Designing a minibinder against 7-carboxy-7-deazaguanine synthase

The surface that the binder covered on 7-carboxy-7-deazaguanine synthase from Hyperthermus butylicus was built mostly of loops and short stretches of helix. Several leucines and an asparagine lay within it, among charged arginines and glutamates. All structures and effects on binding described here came from computational prediction, and none was measured in a laboratory.

The target sequence was: MSRSARRKTSALNTVLRVVEVFASIQGEGPFTGTYSVFVRLAGCNLRCPFCDTRYAWSLEAGKPLGVEELVEEIARYEPSLVVITGGEPLLQRHPLNSLVEGLESLGLRVQLETNGILPAPARDEQLWRVYHVVSPKDVPVRVPGAKLHPSWVDYARATGRAWFKFLVANEQHVREVAEYVAKLGIPRSRVYIMPLTPEKLDMKELLELHSRIASLAVKWRLNFSPRLHLLVQLP

The starting binder, 85 residues long, was: MRRRYDFRNDDDIRDMFVEEFGEELRTLFLVMVFDGSEDSPGDLLSEFDSFDDLLDAMLDFSEDNDDMFDPDEIRDAIREYRRRR

Predicted structure:
């Protein structure tokens, strides 16, 4: 019996494993500064050594939550943006499409954060209509198994709803990013470089790192992403 | 997989899984775990008597979920695993 038949009839597509829901400011990428509700989904297919959300890596980090209940909780915050993150949210792709449907029915704007290993949305998915910030982990940081699925470049070109964000520590990393995006045909206007922050920086060090990476963004004609929530000490 | 495991640590299961199946099959397995909604990685693994049985189920899943996986790529990855054994 096909799993597609089970999927089509399943209340299973209405439950997500959720680590946390909270309001804050989107601190990264093209929507930096937006009042947002963050929905952190459990589970990740990577174990990046620099991950600042390691508590979301395992399935057990999340609690099962009904999609309808989650939509209601999010709506009470009156967000300008709903940020779906994790872990890797696309591990829960089917109930995630249900969540997006519920949020869009209320007119809420949605952004997904993904490592891009699973493919971009198909045209008939609810995820097709949301914004995506794709953070490849194969370049420059070289996390094993972190190959960007090529469909993300096609999706970005077809829809204009995807951006690519890269963690960088130095100019060699920026050079690698520039070569990588040129090879893939990703225009610079869709590319962000962001500081790779060590775990224990004081505010002066954090600002100095931001300044160095921002200067490199200008030099290499790439967009700069801060980690604004760290600078203003928000979650 | 010669033995069924009821692993108590998802990180250990994931790391063992990378060693047995390689990178391309790891993500598929995790998606299967979430598709079952109530299963842990260890619980899903325990449903199978061997890696061959698990790999057959994974190929079937990829065919049912071709919006996320290319079944030809999964078949090739399975062929590579079997060649190593």

The binder's second helix supplied much of the interface. Its Thr27 hydrogen-bonded to target Asn45, while Leu30, Val31 and Phe34 gathered around target Leu91. On the flanks, binder Asp11 formed a salt bridge with target Arg47, and binder Met68 lay against target Arg93 and His94. Each design made a few swaps in the best binder so far, the incumbent, and was judged against it.

The first design changed Met32 to Trp, Ser40 to Trp and Pro41 to Tyr, all positions with little or no target contact. It was predicted to bind worse. Trp32 reached target Arg6, Trp40 met target Arg17 and Leu59, and Tyr41 hydrogen-bonded to target Glu60. The binder also shifted, suggesting that the rings gained their contacts at the expense of the original fit.

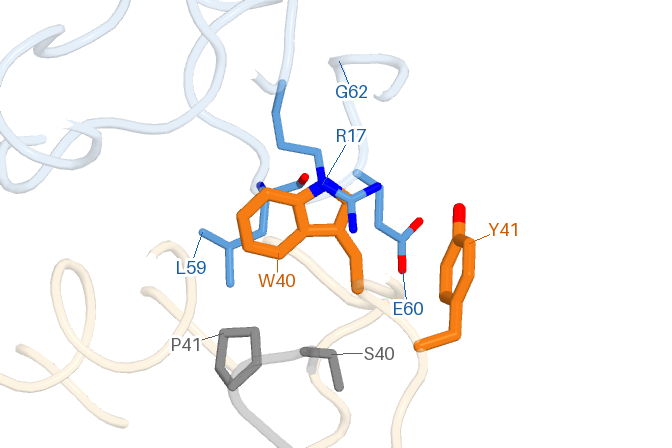
Ser40 to Trp and Pro41 to Tyr near target Arg17, Leu59 and Glu60, with old side chains gray, new ones orange and target residues blue. Here and below, any dashes link polar atoms that lie close in one sampled model; the text goes by what most predictions agree on, which may be fewer bonds.

The second design changed Glu23 to Met, Gly36 to Arg and Ser37 to Gln. Glu23 had rested against target Gly145, while the others made little or no contact. The calculation favored this design, and it became the incumbent. Met23 kept the old contact and added target Leu46 and Ile117, nonpolar neighbors that probably suited it better than a carboxylate. Arg36 and Gln37 only grazed the target, although their contribution could not be separated.

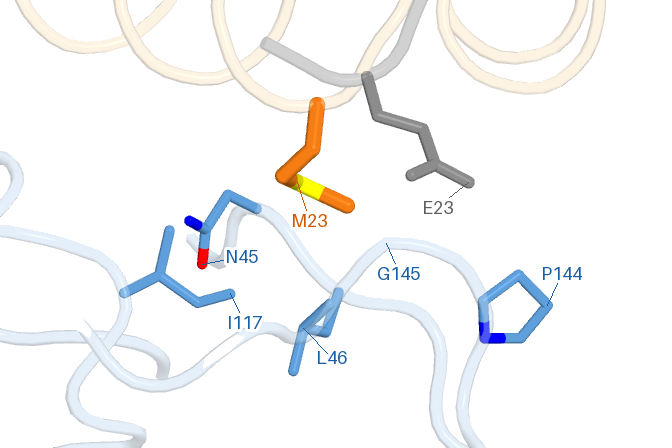
Glu23 to Met near target Leu46, Ile117 and Gly145.

Next came Met23 to Tyr, Glu38 to Gln and Met68 to Tyr. Met23 had touched target Leu46, Ile117 and Gly145, the Glu38 backbone had bonded to target Arg17, and Met68 had leaned on target Arg93. The swaps were predicted to impair binding. Gln38 kept the backbone bond and Tyr68 gained contacts, but Tyr23 reached only target Pro144 and Gly145. A rigid ring perhaps could not follow methionine's path.

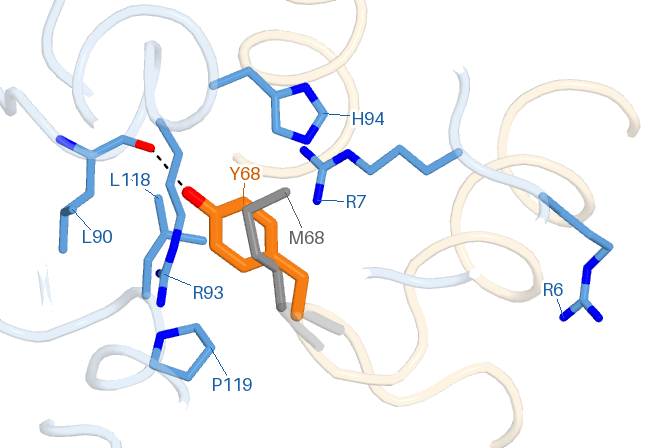
Met68 to Tyr near target Leu90, Arg93, Leu118 and Pro119.

The fourth design combined Arg26 to Phe, Gln37 to Leu and Met68 to Tyr. Arg26 had hydrogen-bonded to the backbone of target Asn45, Gln37 had brushed target Asn13 and Arg17, and Met68 had touched target Arg93. The combination was expected to reduce affinity. Phe26 lay against target Asn45, Leu37 met target Ala11 and Leu12, and Tyr68 bonded to the target backbone at Arg93 and His94. These contacts alone did not explain the decline.

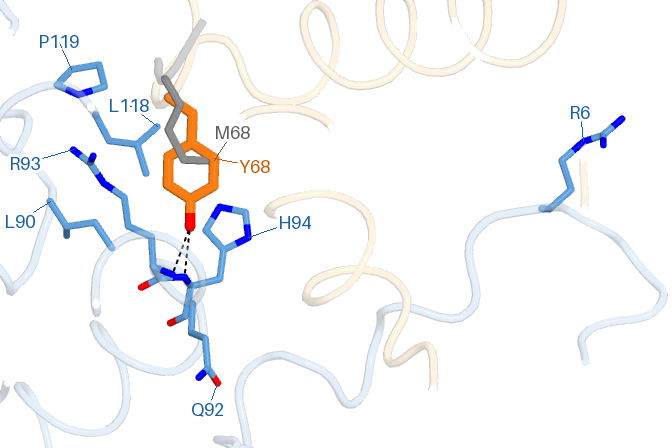
Met68 to Tyr near target Arg93 and His94.

In the fifth design, Glu38 to Ala accompanied Asp67 to Phe. Glu38 had held target Arg17 through its backbone, and Asp67 had skimmed target His94 and Pro119. Predicted binding was essentially unchanged, so the incumbent stayed. Ala38 preserved the bond, which needed no particular side chain. Phe67 settled against target His94 and Glu125, a gain possibly offset when binder Asp39 lost its salt bridge to target Arg17.

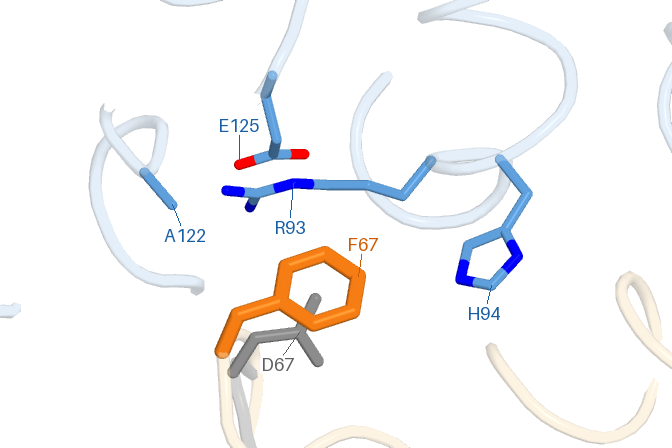
Asp67 to Phe near target His94 and Glu125.

Ser40 to Asp was then paired with Met68 to Tyr. Ser40 had sat at the fringe of target Leu59 and Glu60, and Met68 against target Arg93. The calculation strongly disfavored the pair. Tyr68 bonded to the backbone of that arginine, but Asp40 placed a negative charge beside target Glu60, and binder Glu38 lost its bond to target Arg17. Charge repulsion was a plausible contributor.

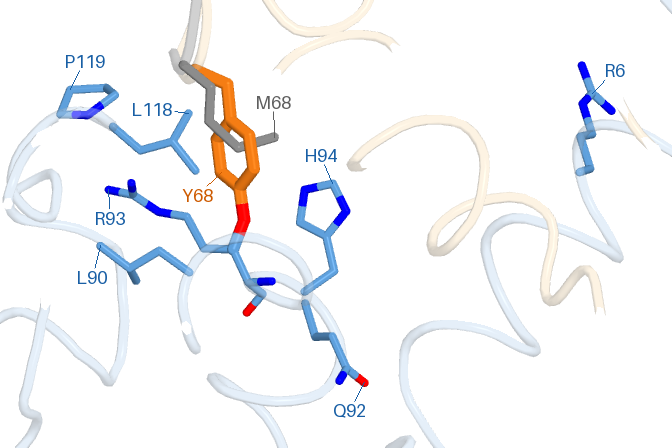
Met68 to Tyr near target Gln92, Arg93 and His94.

The seventh design changed Thr27 to Ile, Gln37 to Leu and Leu44 to Val. Only Thr27 had been closely engaged, bonding to target Asn45 and touching target Leu118. These swaps were predicted to destabilize the complex greatly. Ile27 kept both neighbors but had no hydroxyl for the hydrogen bond. The binder shifted, with Leu37 meeting target Ser10 and Val15. The lost bond may have been an anchor, though Val44 could also have altered the binder's own packing.

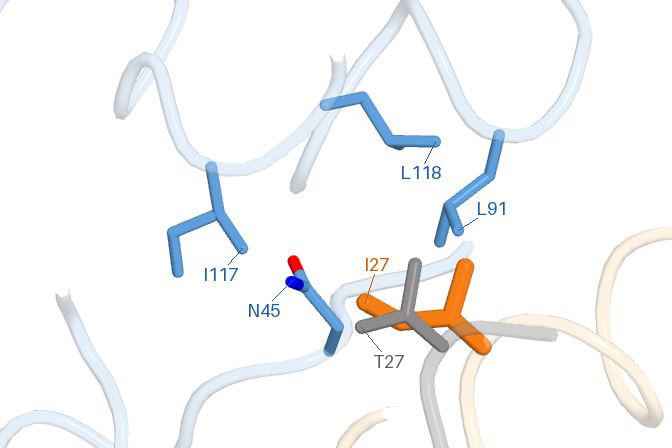
Thr27 to Ile near target Asn45 and Leu118.

Val31 to Phe and Asn65 to Glu followed. Val31 had touched target Leu91, and Asn65 had scarcely reached target His94. Expected affinity stayed about the same, and neither swap was kept. Phe31 extended from target Leu91 to Arg93 and His94, and Glu65 hydrogen-bonded to that histidine. This edge apparently had room for more contact without rewarding it.

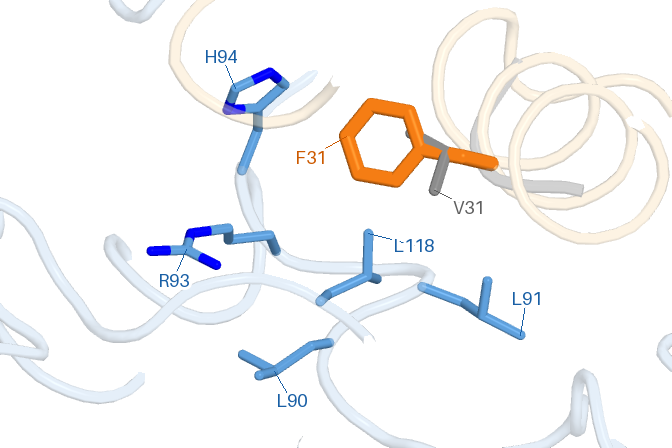
Val31 to Phe near target Leu91, Arg93 and His94.

The ninth design changed Met23 to Ser, Glu38 to Gln and Asp39 to Tyr. Met23 had lain against target Leu46, Ile117 and Gly145, while both acidic residues had engaged target Arg17. It was predicted to bind worse. Ser23 bonded to the backbone of target Gly145 but fell short of the nonpolar pair. Gln38 kept its backbone bond, and Tyr39 traded a salt bridge for contact with target Glu60. Either loss could have mattered.

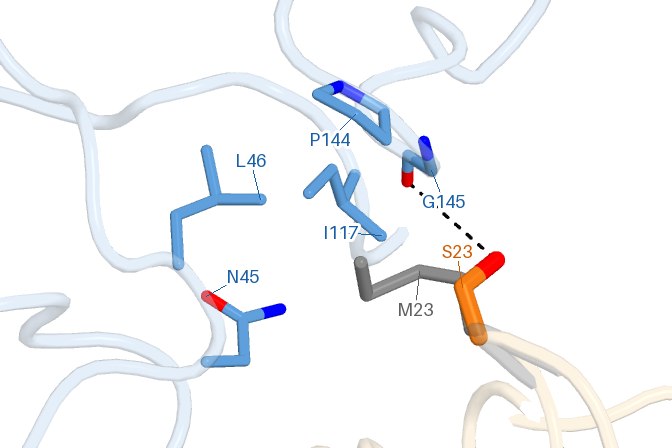
Met23 to Ser near target Leu46, Ile117 and Gly145.

The tenth design carried Phe34 to Asn, Phe61 to Gln and Met68 to Tyr. Phe34 had nestled among target Arg17, Gly43, Leu59, Leu91 and Gln92, Phe61 had lain outside the interface, and Met68 had touched target Arg93. A large reduction in affinity was expected. The binder moved, with Asn34 bonding to target Arg17 and the Leu91 backbone, and Tyr68 to target Ser2 and Arg93. Polar bonds probably could not replace the ring's packing, and Gln61 may have weakened the fold.

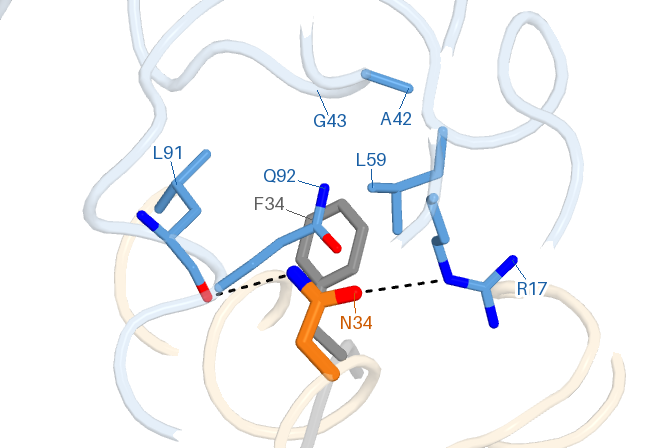
Phe34 to Asn near target Arg17, Leu59, Leu91 and Gln92.

The eleventh design changed Arg26 to Phe and Gln37 to Leu. The arginine had bonded to the backbone of target Asn45, and the glutamine had grazed target Asn13 and Arg17. The pair was predicted to improve binding and was carried forward. Phe26 lay against target Asn45, while Leu37 touched target Ala11 and made a backbone bond to target Arg17. The fourth design differed only by Tyr68, which marked that swap as its liability despite the extra hydrogen bonds.

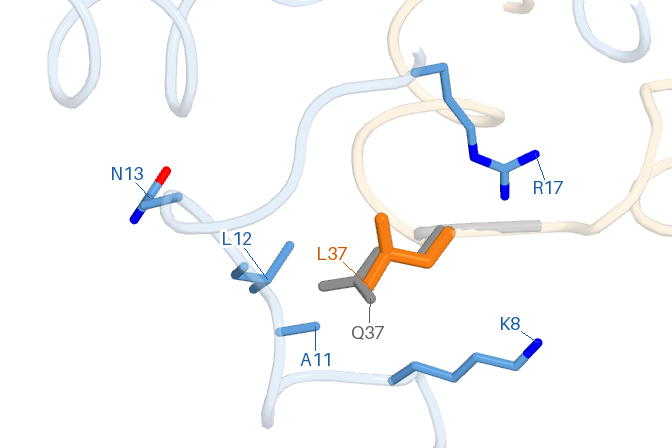
Gln37 to Leu near target Ala11 and Arg17.

Met23 to Glu, Leu30 to Pro and Glu47 to Gln came next. Met23 had touched target Asn45, Leu46 and Gly145, Leu30 had spanned target Asn45 and Leu91, and Glu47 had no lasting contact. The calculation heavily disfavored the design and could not place it reliably, leaving its contacts unknown. Proline, which lacks a backbone amide hydrogen, may have disrupted the main interface helix.

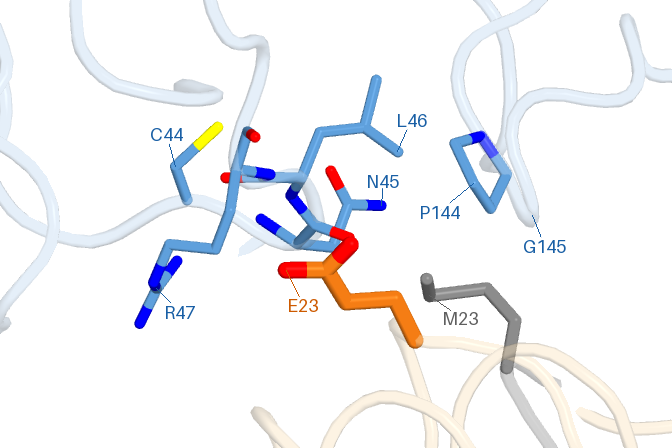
Met23 to Glu near target Asn45, Leu46 and Gly145.

The thirteenth design changed Asp10 to Tyr, Met23 to Ile and Phe34 to Tyr. Asp10 had bonded to target Ser58 and the Leu59 backbone, Met23 had lain by target Leu46, and Phe34 had contacted target Leu59, Leu91 and their neighbors. It was predicted to bind far worse, and no dependable arrangement emerged. An added hydroxyl may have fitted poorly at position 34, but either other swap could have been responsible.

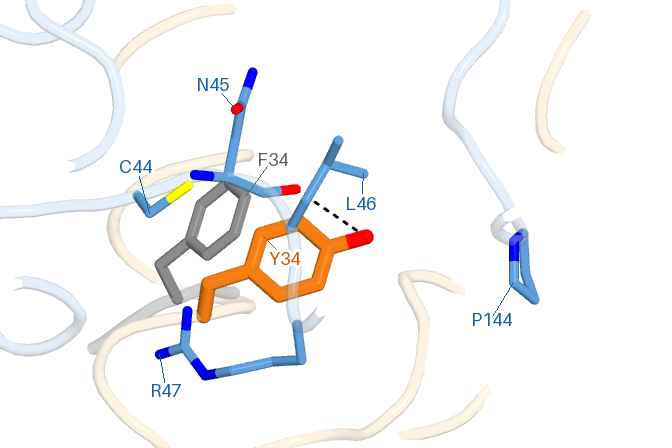
Phe34 to Tyr, with the old binder laid onto the new pose and target Asn45, Leu46 and Arg47 drawn.

The fourteenth design changed Phe26 to Tyr, Leu37 to Gln and Glu38 to Ala. Phe26 had touched target Asn45, Leu37 had met target Ala11, and the backbones of Leu37 and Glu38 had bonded to target Arg17. Slightly favored by the calculation, it became the incumbent. Tyr26 and Ala38 kept their predecessors' contacts, while Gln37 disengaged. Binder Met23 regained target Ile117, a possible source of the small gain.

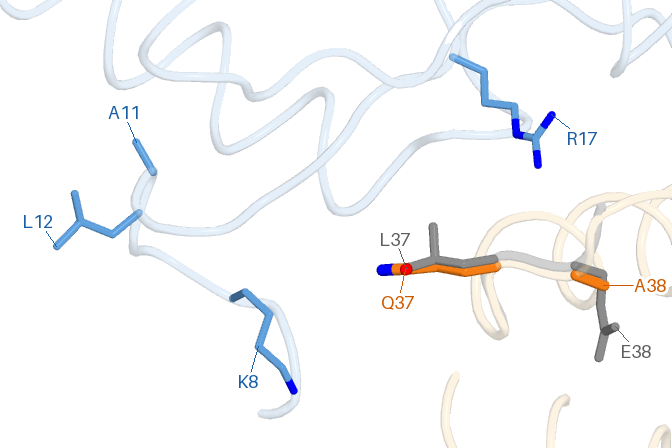
Leu37 to Gln and Glu38 to Ala near target Ala11 and Arg17.

Leu30 to Val, Asp39 to Gln and Met68 to Ala were then combined. Leu30 had bridged target Asn45 and Leu91, Asp39 had made only glancing contacts, and Met68 had rested on target Arg93. The swaps were predicted to destabilize the complex. Gln39 and Ala68 retained the old neighbors, but Val30 reached only target Leu91, and binder Met23 lost target Leu46 and Ile117. Shorter side chains probably loosened the fit.

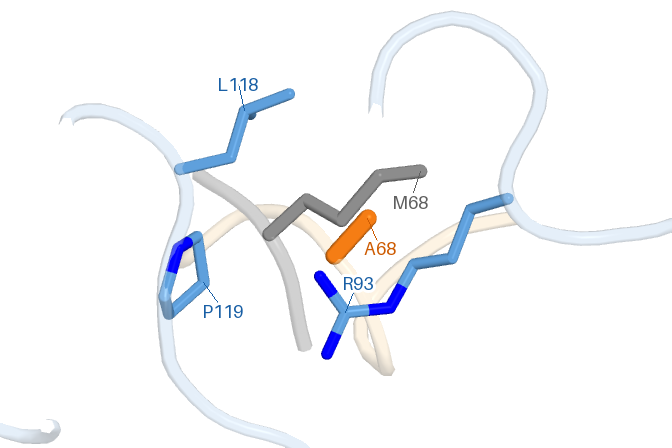
Met68 to Ala near target Arg93, Leu118 and Pro119.

The sixteenth design changed Tyr26 to Phe, Ala38 to Glu and Met68 to Tyr, at positions contacting target Asn45, Arg17 and Arg93, respectively. It was expected to reduce affinity. Those contacts survived, and Tyr68 added hydrogen bonds to target His94. Tyrosine again seemed unsuitable there, for reasons the contacts did not reveal, although the two reversions may have contributed.

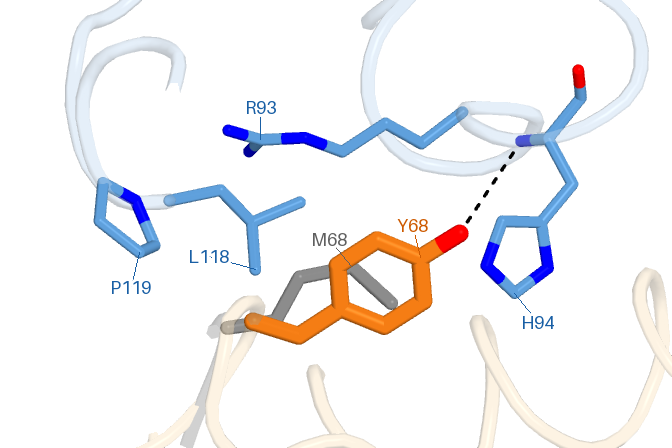
Met68 to Tyr near target Arg93, His94 and Leu118.

The seventeenth design changed Tyr26 to Thr, Thr27 to Phe and Leu30 to Phe. All three old residues had contacted target Asn45, with Thr27 also touching target Leu118 and Leu30 target Leu91. The swaps were predicted to impair binding severely, and the binder's position became uncertain. Two large rings may have crowded the helix away from the target while removing the threonine's hydrogen bond.

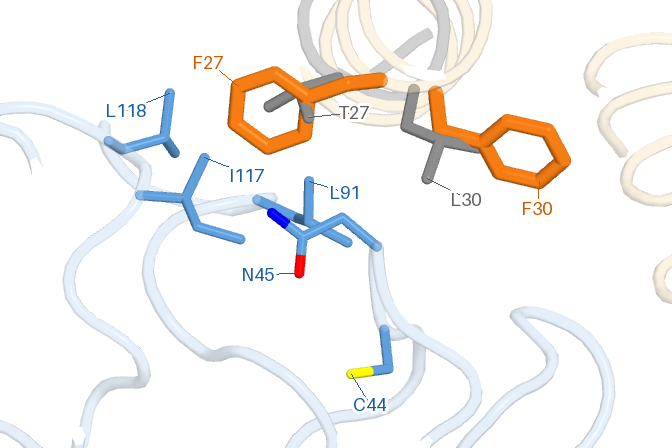
Thr27 to Phe and Leu30 to Phe near target Asn45, Leu91 and Leu118.

The eighteenth design changed Thr27 to Asn, Asp67 to Glu and Met68 to Phe. Thr27 had engaged target Asn45 and Leu118, Asp67 had sat near the like charge of target Glu125, and Met68 had touched target Arg93. The calculation disfavored it. Asn27 kept the hydrogen bond but lost the leucine, Glu67 bonded to target Ser4 but approached target Asp124, and Phe68 spread onto target His94 and Glu125. Binder Met23 lost much of its packing, suggesting a less snugly seated helix.

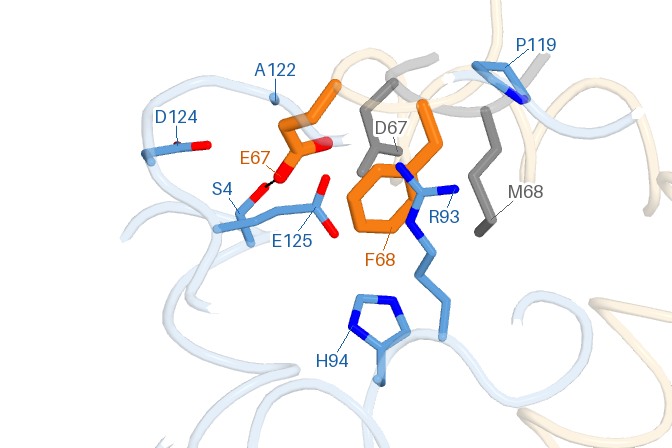
Met68 to Phe and Asp67 to Glu near target Ser4, Arg93, His94, Asp124 and Glu125.

The fourteenth design was the best overall, with a confidently modelled interface, and was predicted to bind far better than the start. It carried Glu23 to Met, Arg26 to Tyr, Gly36 to Arg, Ser37 to Gln and Glu38 to Ala.

Its sequence was: MRRRYDFRNDDDIRDMFVEEFGMELYTLFLVMVFDRQADSPGDLLSEFDSFDDLLDAMLDFSEDNDDMFDPDEIRDAIREYRRRR

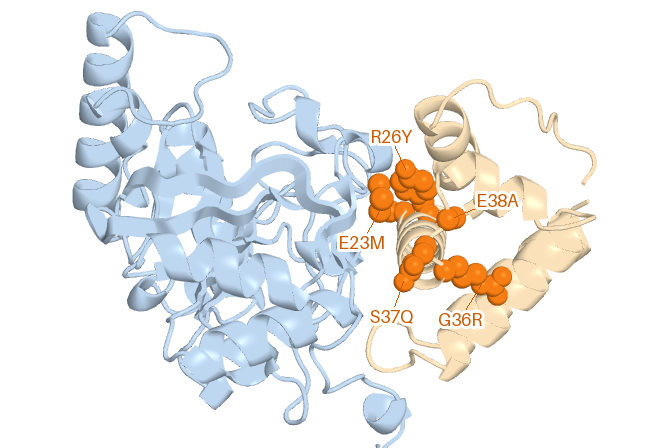
The whole final complex, with the target pale blue, the binder pale orange and side chains that differ from the start as orange spheres.

Although most swaps were tested in groups, the predictions favored a consistent pattern along the binder's second helix. Position 23 suited a flexible, nonpolar methionine reaching target Leu46 and Ile117, and position 26 accepted an aromatic ring against target Asn45. Thr27 offered both a hydrogen bond to that asparagine and contact with target Leu118. Leu30 and Phe34 supplied the nonpolar packing around target Leu91, while position 38 held target Arg17 through its backbone and tolerated alanine.

The calculation disfavored designs that replaced binder Met23, Thr27, Leu30 or Phe34, put tyrosine in place of Met68, or brought an acid or bulky rings to the region around position 40. Added contacts at the edges often brought no predicted benefit, and the favored designs all preserved the close fit of the central helix.